A binder at this site had to grip a surface that offered few large side chains to hold. The target, a VOC family protein from Ilumatobacter (possibly a single domain of it), presented glycine-rich strands and loops, where exposed backbone lay beside hydrophobic patches and scattered charges. Every effect on binding described here was estimated by a model, and the structures were likewise computed rather than measured.

Target sequence: MPLTIEWILIDCVDLEAMTSFWCEALDLDCVGTGPSGGHMLVARDGSGRQLGLMPAHGEKTSKNRVHFDLRPDGEQQTEVRRLEGLGAQRIDIGQVDATWVVMADPEGNEFCVLRSLADKEKNRSRDDSDLS

Starting design, a 78-residue minibinder: GIRYLSVAQVRRLVRSLRAFSAREVRLAEAEAAAAGGESPDERRARIRRAAREFLRQAYGQLRRRHGVSPELLRRLAQ

A model of the two together, with the target as the first chain:
């Protein structure tokens, strides 16, 4: 049997701010604080999506080598603005002419907001039409 | 409103909650042993209380958010 990913864990200096952000960003609930101070975040819809946030020592000092690619259901820029209102920031890490938007969470962890699948399909259909 | 879940979904969540609690207990014990300042008995008691509190909070949320009965929780948490 192959390994399964049980948890993705993010170390946090300000655990409460990070919990608030990721709960609202991904529609998760914090179900409690564990004995080591970690927060377990679980999808409100019962889907089993989950994220762990752990208290950490020390600030982030370099670009993360791992990040989320997050896909919205609706318009990308509406989602980007929503995330900015929650405390995310758009960042430039050298991407040029990208269809994705690179953002940072409240502690500077990079992630990407993609186009919705519907928006990708509309652009493919327009491209096909333009070939005629 | 309440989002009702299947028994299978509840079983999965209870398993995940207990796994997280166990992970947290092991981490807390390792950190406390390295730090010192408590007797082993005091440390164990503190960590056990925190773990019970975590599970109580988490199971309470299952009841409030998903309508999970206390009876089902007791059966699945064994």
């Amino acid at each position: 049997m192959p390994l399964t990913i049980e948890w993705i864990l993010i170390d946090c200096v300000d655990l409460e701010a990070m919990t608030s952000f990721w709960c609202e960003a991904l529609d998760l609930d914090c179900v409690g604080t564990g004995p080591s101070g970690g927060h377990m975040l679980v999808a409100r819809d019962g889907s089993g999506r989950q994220l762990g946030l752990m208290p950490a020592h020390g600030e982030k000092t370099s670009k993360n080598r791992v990040h989320f690619d997050l896909r919205p259901d609706g318009e990308q820029q509406t989602e980007v603005r929503r995330l900015e209102g929650l405390g995310a920031q758009r960042i430039d890490i050298g991407q040029v002419d990208a269809t994705w938007v690179v953002m940072a969470d409240p502690e500077g962890n990079e992630f990407c907001v993609l186009r919705s699948l519907a928006d990708k399909e509309k652009n493919r259909s327009r491209d096909d039409s333009d070939l005629s | 409103g309440i989002r009702y879940l299947s028994v299978a979904q509840v079983r999965r969540l209870v398993r995940s909650l207990r796994a997280f609690s166990a992970r947290e207990v092991r981490l807390a014990e390792a950190e406390a042993a390295a730090a010192g300042g408590e007797s082993p008995d005091e440390r164990r008691a503190r960590i056990r209380r925190a773990a019970r509190e975590f599970l109580r909070q988490a199971y309470g949320q299952l009841r409030r958010r998903h309508g999970v009965s206390p009876e089902l929780l007791r059966r699945l948490a064994q």

The binder met the target mainly through its first two helices. Each mutant was made from the working design, the best so far, and compared with it. All replacements were in the binder.

L17D/R23Y changed two residues of the first helix: Leu17, which lay against the target's Val31 and Met40, and Arg23, which rested on its Leu9. The mutant came out far behind in the prediction and could not be placed reliably on the target. Burying a carboxylate against nonpolar side chains was a likely cost, although the tyrosine may have contributed.

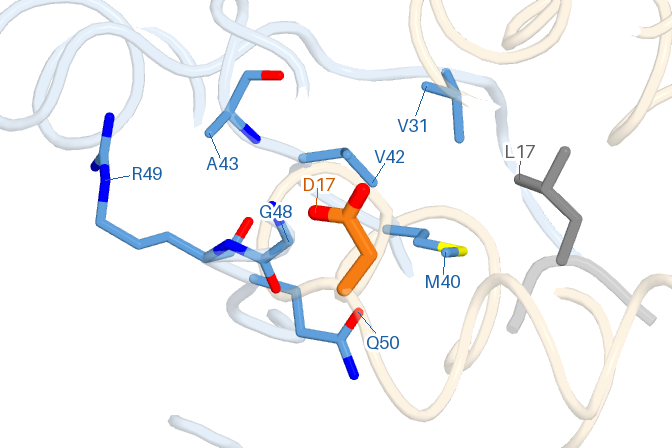
L17D laid onto the earlier pose near the target's Val31, Met40 and Val42, with the old side chain gray, the new one orange and target residues blue. These views use one predicted model apiece and draw its polar contacts as dashes; the text counts only contacts that most of the models share.

Q9K/L17D/E31L/A58P again replaced Leu17, along with Gln9 and Glu31, which grazed the target's Gly46 and Ser36 respectively, and Ala58, which touched its Val31 and shared a backbone hydrogen bond with it. The calculation strongly disfavored this set and found no dependable binding mode. Besides the aspartate, the proline was suspect, since it could have distorted the second helix.

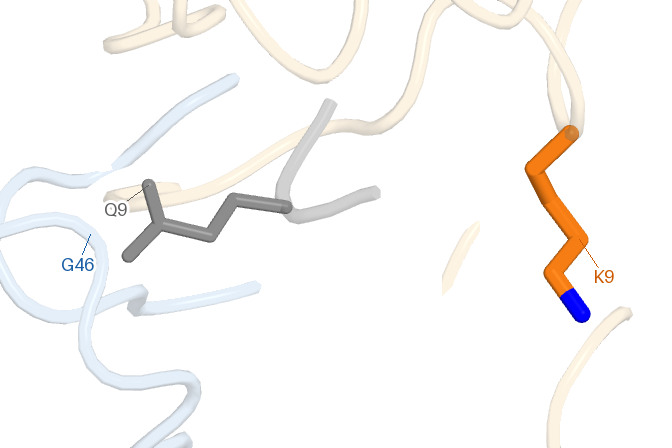
Q9K laid onto the earlier pose, beside the target's Gly46.

A28S added a hydroxyl to an alanine that sat against the target's Pro35 and Ser36. By the model, the mutant was much less likely to bind, and its position became uncertain. Serine is more polar and a poorer helix former, which may have mattered, though the contacts hardly explained so large an effect.

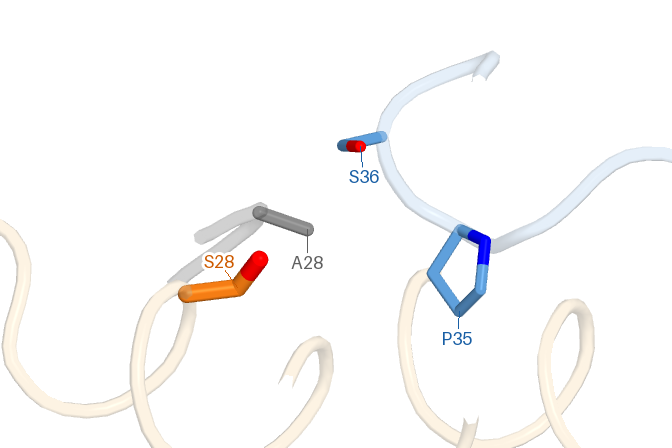
A28S laid onto the earlier pose, next to the target's Pro35 and Ser36.

A58M lengthened the second-helix residue that lay against the target's Val31. The modelled interaction got weaker. Met58 reached the target's Met40, but its backbone hydrogen bond was gone, and the binder's Leu17 and Phe54 also lost touch with Val31. The long side chain probably pushed the helices off that strand.

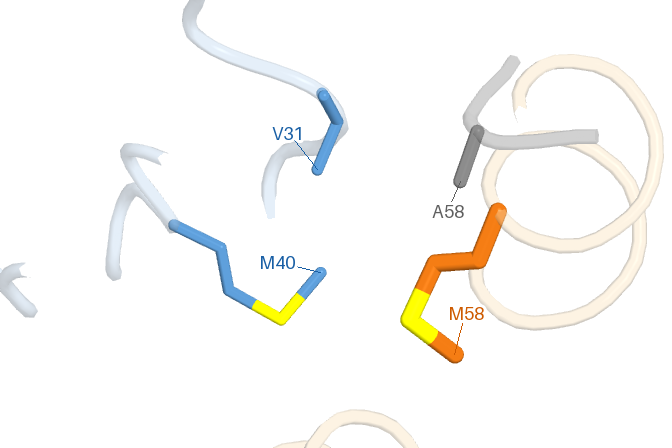
A58M with the target's Val31 and Met40.

E24K/A28Q/E31Q/I47V centered on the target's turn from Gly34 to Gly38. The binder's Glu24 had hydrogen bonded to the backbone of Ser36, Gly37 and Gly38 there, and to the Ser36 side chain. Ala28 lay against the same turn, and Glu31 and Ile47 brushed it. The set was predicted to be severely damaging, leaving no trustworthy complex. Lysine cannot accept hydrogen bonds as a carboxylate does, a plausible cause that this mutant did not isolate.

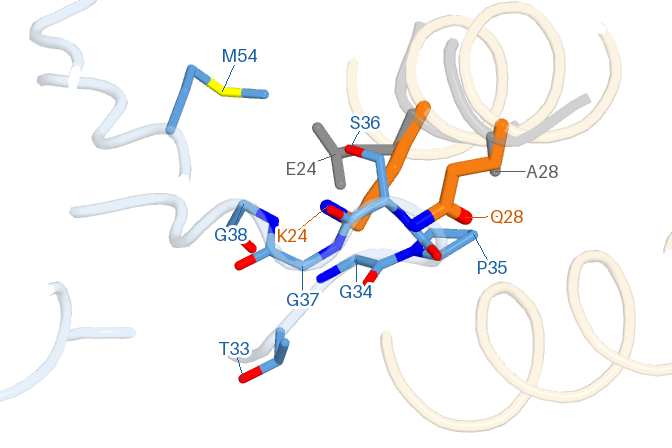
E24K and A28Q laid onto the earlier pose, along the target's Gly34 to Gly38.

A28S/A58M combined the replacements of the alanines facing the target's Pro35 and Val31. The pair came out behind in the prediction, again without a reliable placement. Neither rescued the other, and the contacts did not show why the loss was smaller than with A28S alone.

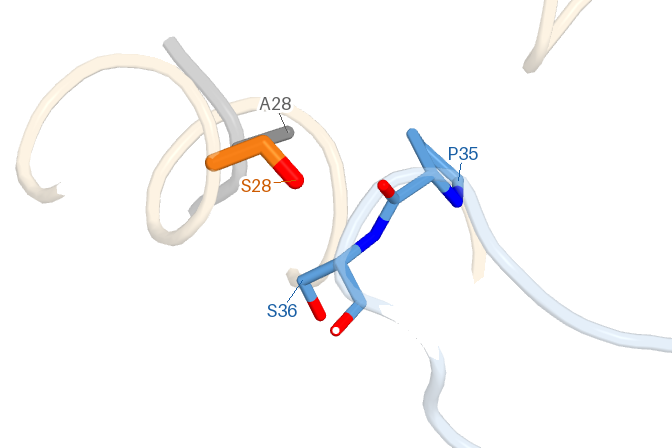
A28S with the target's Pro35 and Ser36.

E24N/A28L altered the glutamate that bonded to the target's turn and the alanine beside it. This mutant was disfavored by the calculation. Asn24 kept a hydrogen bond to the target's Ser36, and both new residues touched Pro35, but the bonds to the turn's backbone disappeared. A shorter, neutral amide probably could not stand in for the carboxylate, and the leucine's bulk may also have shifted the helix.

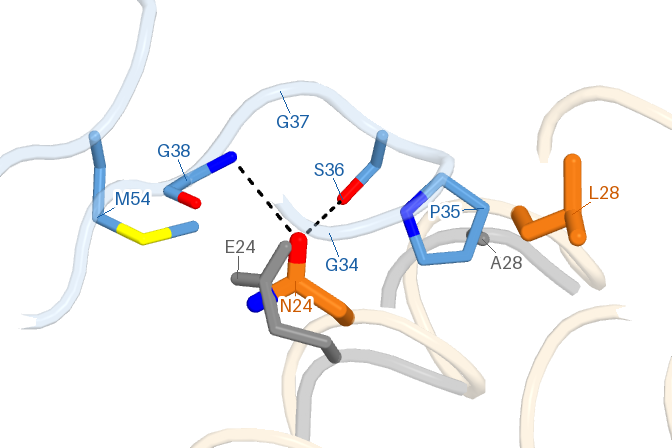
E24N and A28L beside the target's Pro35, Ser36, Gly37 and Gly38.

A51I enlarged a second-helix alanine that only skimmed the target's Pro35. The model judged it less likely to bind and could not settle on an arrangement. A branched side chain may have crowded the space where the helices met the proline.

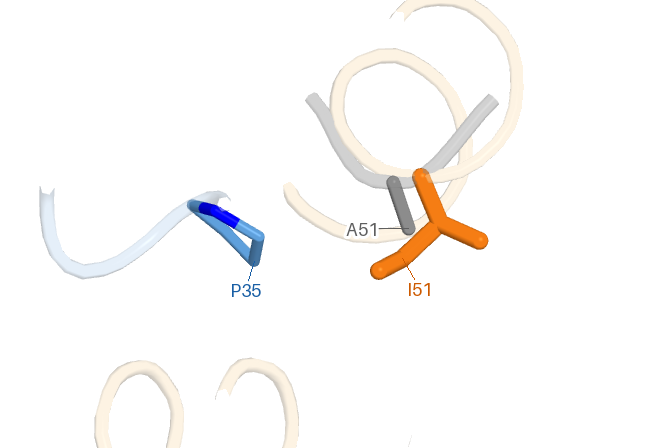
A51I near the target's Pro35.

F20M/E24Y replaced the same glutamate together with Phe20, whose ring lay among the target's Trp7, Gly38, His39 and Met40. The modelled interaction got far weaker, with no credible docking. Losing either the flat ring or the carboxylate could have been responsible.

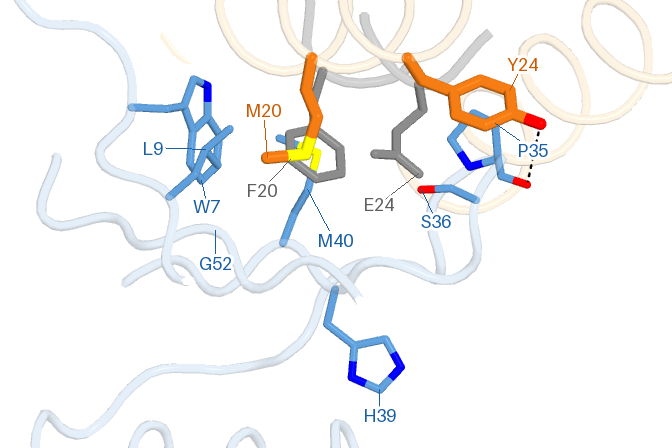
F20M and E24Y among the target's Trp7, Leu9, Pro35, Ser36, His39 and Met40.

F20I/F54V exchanged two aromatic rings for branched aliphatic side chains. Phe20 had occupied the patch by the target's Trp7, while Phe54 had covered its Val31 to Gly34 and Met40. The calculation heavily disfavored the mutant and left its position unresolved. Hydrophobicity alone seemed insufficient, perhaps because broad rings cover glycine-rich backbone better than smaller side chains do.

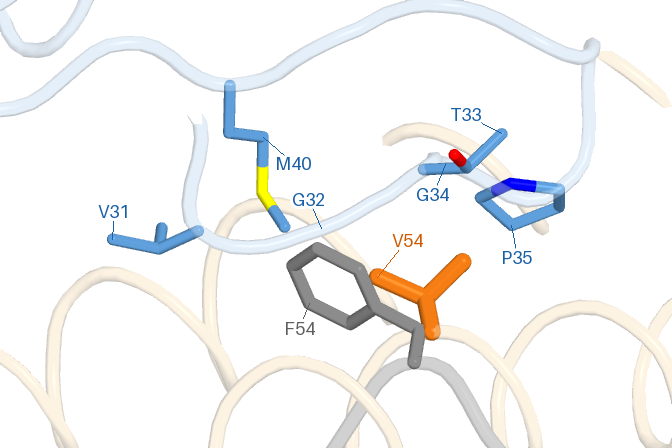
F54V over the target's Val31 to Pro35 and Met40.

Q61G removed a side chain that touched the target's Asp29 and Val31 and hydrogen bonded to its Cys30 backbone. It was predicted to be tolerated, with about the same outcome, and was not kept. Gly61 made no lasting contact, and the binder's Arg65 no longer sat close to the like charge of the target's Arg44. Either the glutamine had added little or reduced repulsion offset its loss.

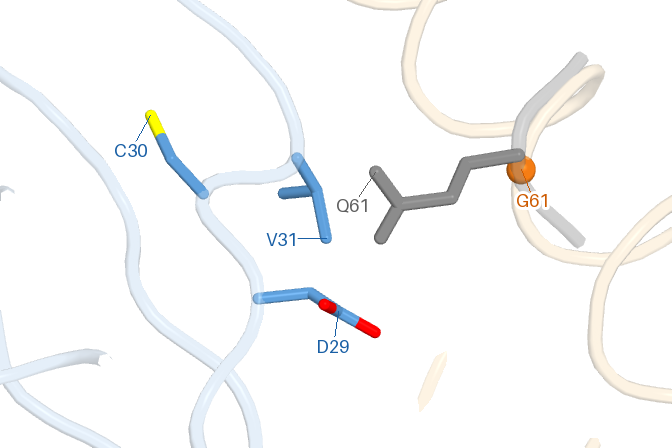
Q61G opposite the target's Asp29, Cys30 and Val31.

V25W put a large ring in place of a first-helix valine that had only marginal contact with the target's Pro35. The mutant fell far behind in the prediction, and no convincing complex emerged. As at position 51, there may have been little spare room near the proline.

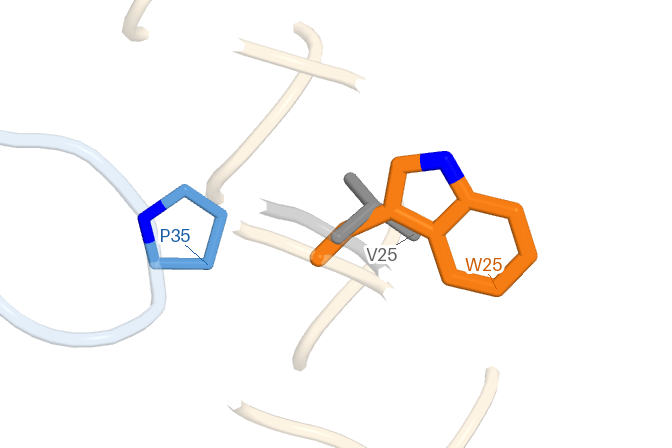
V25W near the target's Pro35.

L17F/S21V changed the leucine on the target's Val31 and Met40, plus a serine with no persistent target contact. The pair came out ahead in the prediction and became the working design. Phe17 lay against the target's Met40 and Val42, while Val21 stayed off the interface. The binder's Phe20 gained contact with Gly52, and its Ser16 with Trp7, although the latter had also appeared in disfavored mutants. The hydrogen bonds from binder positions 58 and 61 to the target's backbone were lost. The ring plausibly filled the nonpolar patch better, but the valine could have helped within the binder.

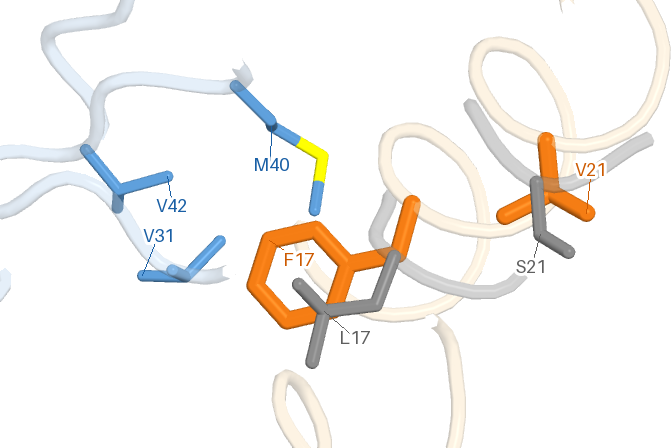
L17F and S21V with the target's Val31, Met40 and Val42.

L13K/A58V/Q61W/E71R spanned three helices. Leu13 had lightly touched the target's Val42, Gly48 and Gln50, and Ala58 now only grazed its Val31 and Met40. Gln61 touched Val31 and hydrogen bonded to Asp29, while Glu71 had no regular contact. The set was predicted to be advantageous, and all four replacements were carried forward. Lys13 hydrogen bonded to the backbone of the target's Ala43 and Asp45, and Val58 rested on Met40. Trp61 kept the bond to Asp29 while spreading over Val31, Val42, Ala43 and Arg44; Arg71 remained out of contact. The broader coverage and new polar bonds probably helped, though no single replacement could be credited.

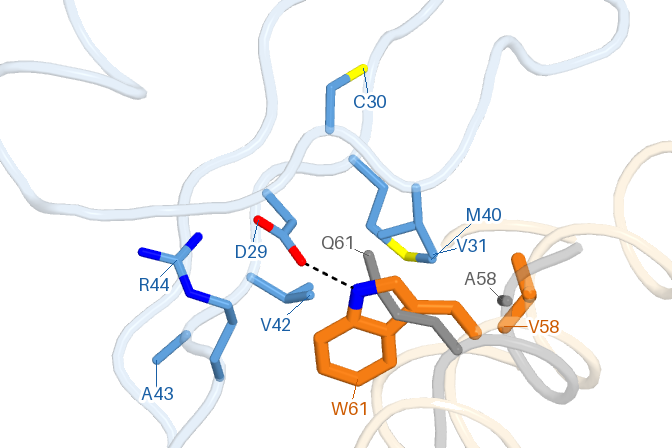
Q61W and A58V with the target's Asp29, Val31, Met40, Val42, Ala43 and Arg44.

L5I swapped isomers at a binder loop position that touched the target's Gly46. The modelled interaction was essentially unchanged, and the leucine stayed. Ile5 made the same contact, and the binder's Gln9 gained a hydrogen bond to the Gly46 backbone without evident benefit. This edge of the interface seemed indifferent to the branching of the side chain.

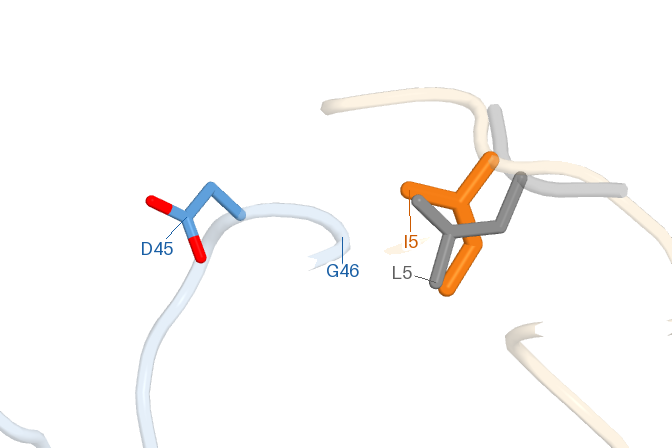
L5I beside the target's Asp45 and Gly46.

E24K, this time alone, reversed the charge of the residue bonded to the target's Ser36, Gly37 and Gly38. By the model, the mutant was far less likely to bind, and it had no well-defined placement. This isolated the importance of Glu24. Its carboxylate most likely accepted hydrogen bonds from the turn's backbone NH groups, a role that lysine, asparagine and tyrosine would all fill less well or not at all.

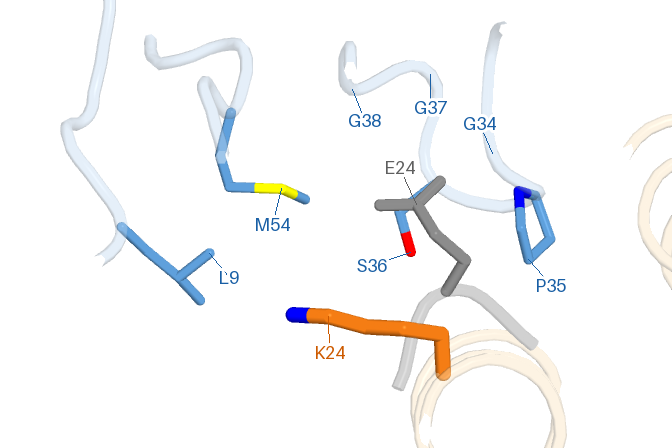
E24K laid onto the earlier pose, at the target's Gly34 to Gly38.

R12N/W61M/R65F/H66N replaced Arg12, which had no stable contact, and three second-helix residues that touched the target's Arg44. Of these, Trp61 also covered Val31 to one side and Val42 to the other and bonded to Asp29, and Arg65 formed a salt bridge with that aspartate. The calculation disfavored the mutant by a wide margin. Met61 touched only Val31, Phe65 lay on Arg44, and Asn66 and Asn12 merely brushed Arg44 and Glu6 respectively. The binder's Lys13 and Ser16 also lost hydrogen bonds to Asp45 and Trp7. Giving up the indole's coverage and both polar links to Asp29 was a likely reason.

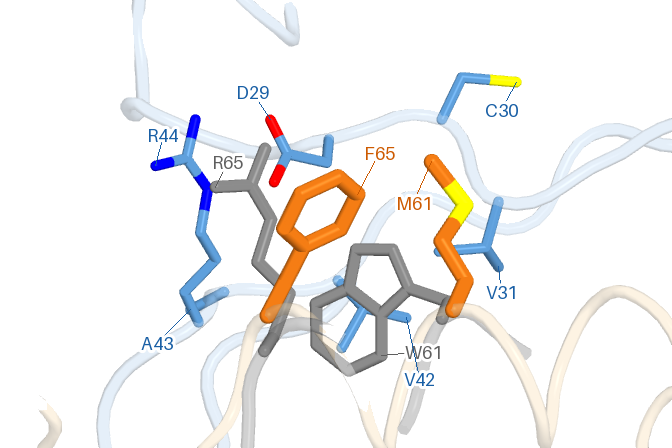
W61M and R65F near the target's Asp29, Val31, Val42 and Arg44.

R18L replaced a first-helix arginine that made no sustained contact with the target. The modelled interaction got stronger, and this mutant became the working design. Leu18 did not touch the target either, but the like-charge proximity between the binder's Arg65 and the target's Arg44 disappeared. Since that had also happened with Q61G to no advantage, the contacts did not explain the gain. Better packing within the binder was one possibility.

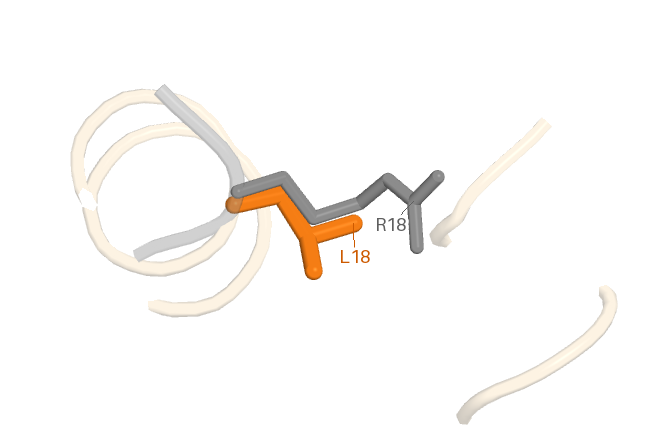
R18L, with no target residue close enough to be drawn.

R23P introduced proline into the first helix, where the arginine had rested on the target's Leu9. It was predicted to be very damaging. Pro23 made no lasting contact, the binder's Phe20 lost the target's Gly52, and Glu24 lost hydrogen bonds to the Ser36 side chain and Gly37 backbone. New backbone bonds to Ser36 did not compensate. The proline probably bent the helix between Phe20 and Glu24, so the damage could not be assigned to the missing arginine alone.

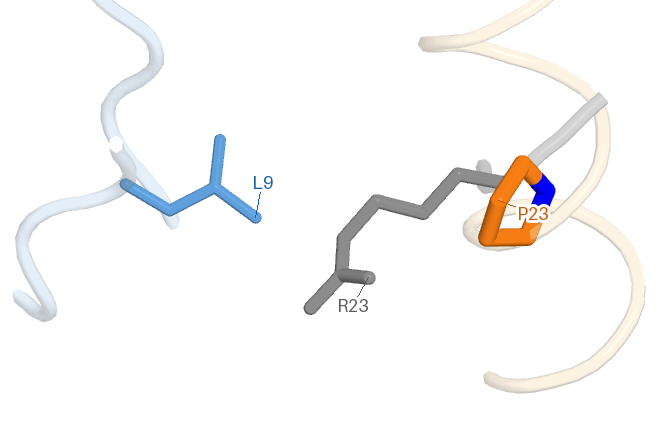
R23P beside the target's Leu9.

The best design overall was therefore the one reached with R18L, carrying L13K/L17F/R18L/S21V/A58V/Q61W/E71R. It came out far ahead of the starting design in the prediction, with a confidently modelled interface.

Final sequence: GIRYLSVAQVRRKVRSFLAFVAREVRLAEAEAAAAGGESPDERRARIRRAAREFLRQVYGWLRRRHGVSPRLLRRLAQ

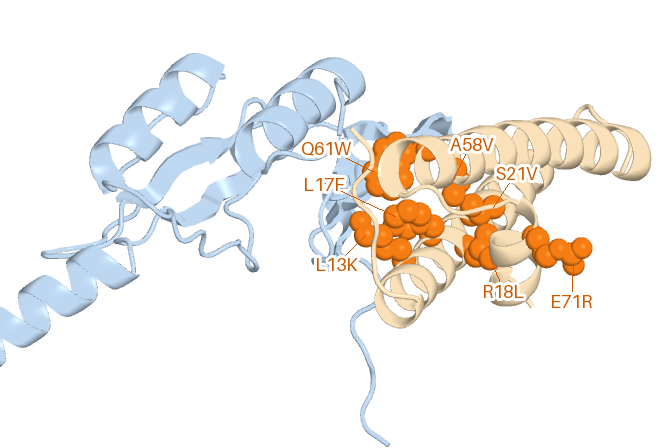
The final complex, with the target pale blue, the binder pale orange and side chains that differ from the start shown as orange spheres.

The predictions favored a binder that paired a polar anchor with broad aromatic contacts. The clearest preference was for glutamate at binder position 24, bonded to the target's Ser36, Gly37 and Gly38. Around it, Phe20 covered the patch formed by the target's Trp7, Leu9 and Met40, Phe54 lay along Gly32 to Pro35, and Phe17 met Met40 and Val42, although these rings were only tested in combinations. The favored set at the other end had a compact valine at 58, tryptophan at 61 and Arg65 engaging the target's Asp29, and Lys13 reaching the backbone of Ala43 and Asp45. Away from the target, leucine was preferred to arginine at 18.

The calculation disfavored proline within the contacting helices, a long side chain at 58, and mutants with aspartate at 17 or without the glutamate at 24. Near the target's Pro35 it favored leaving the binder's small Val25, Ala28 and Ala51 as they were, since added bulk was predicted to weaken binding, as was even a hydroxyl at 28.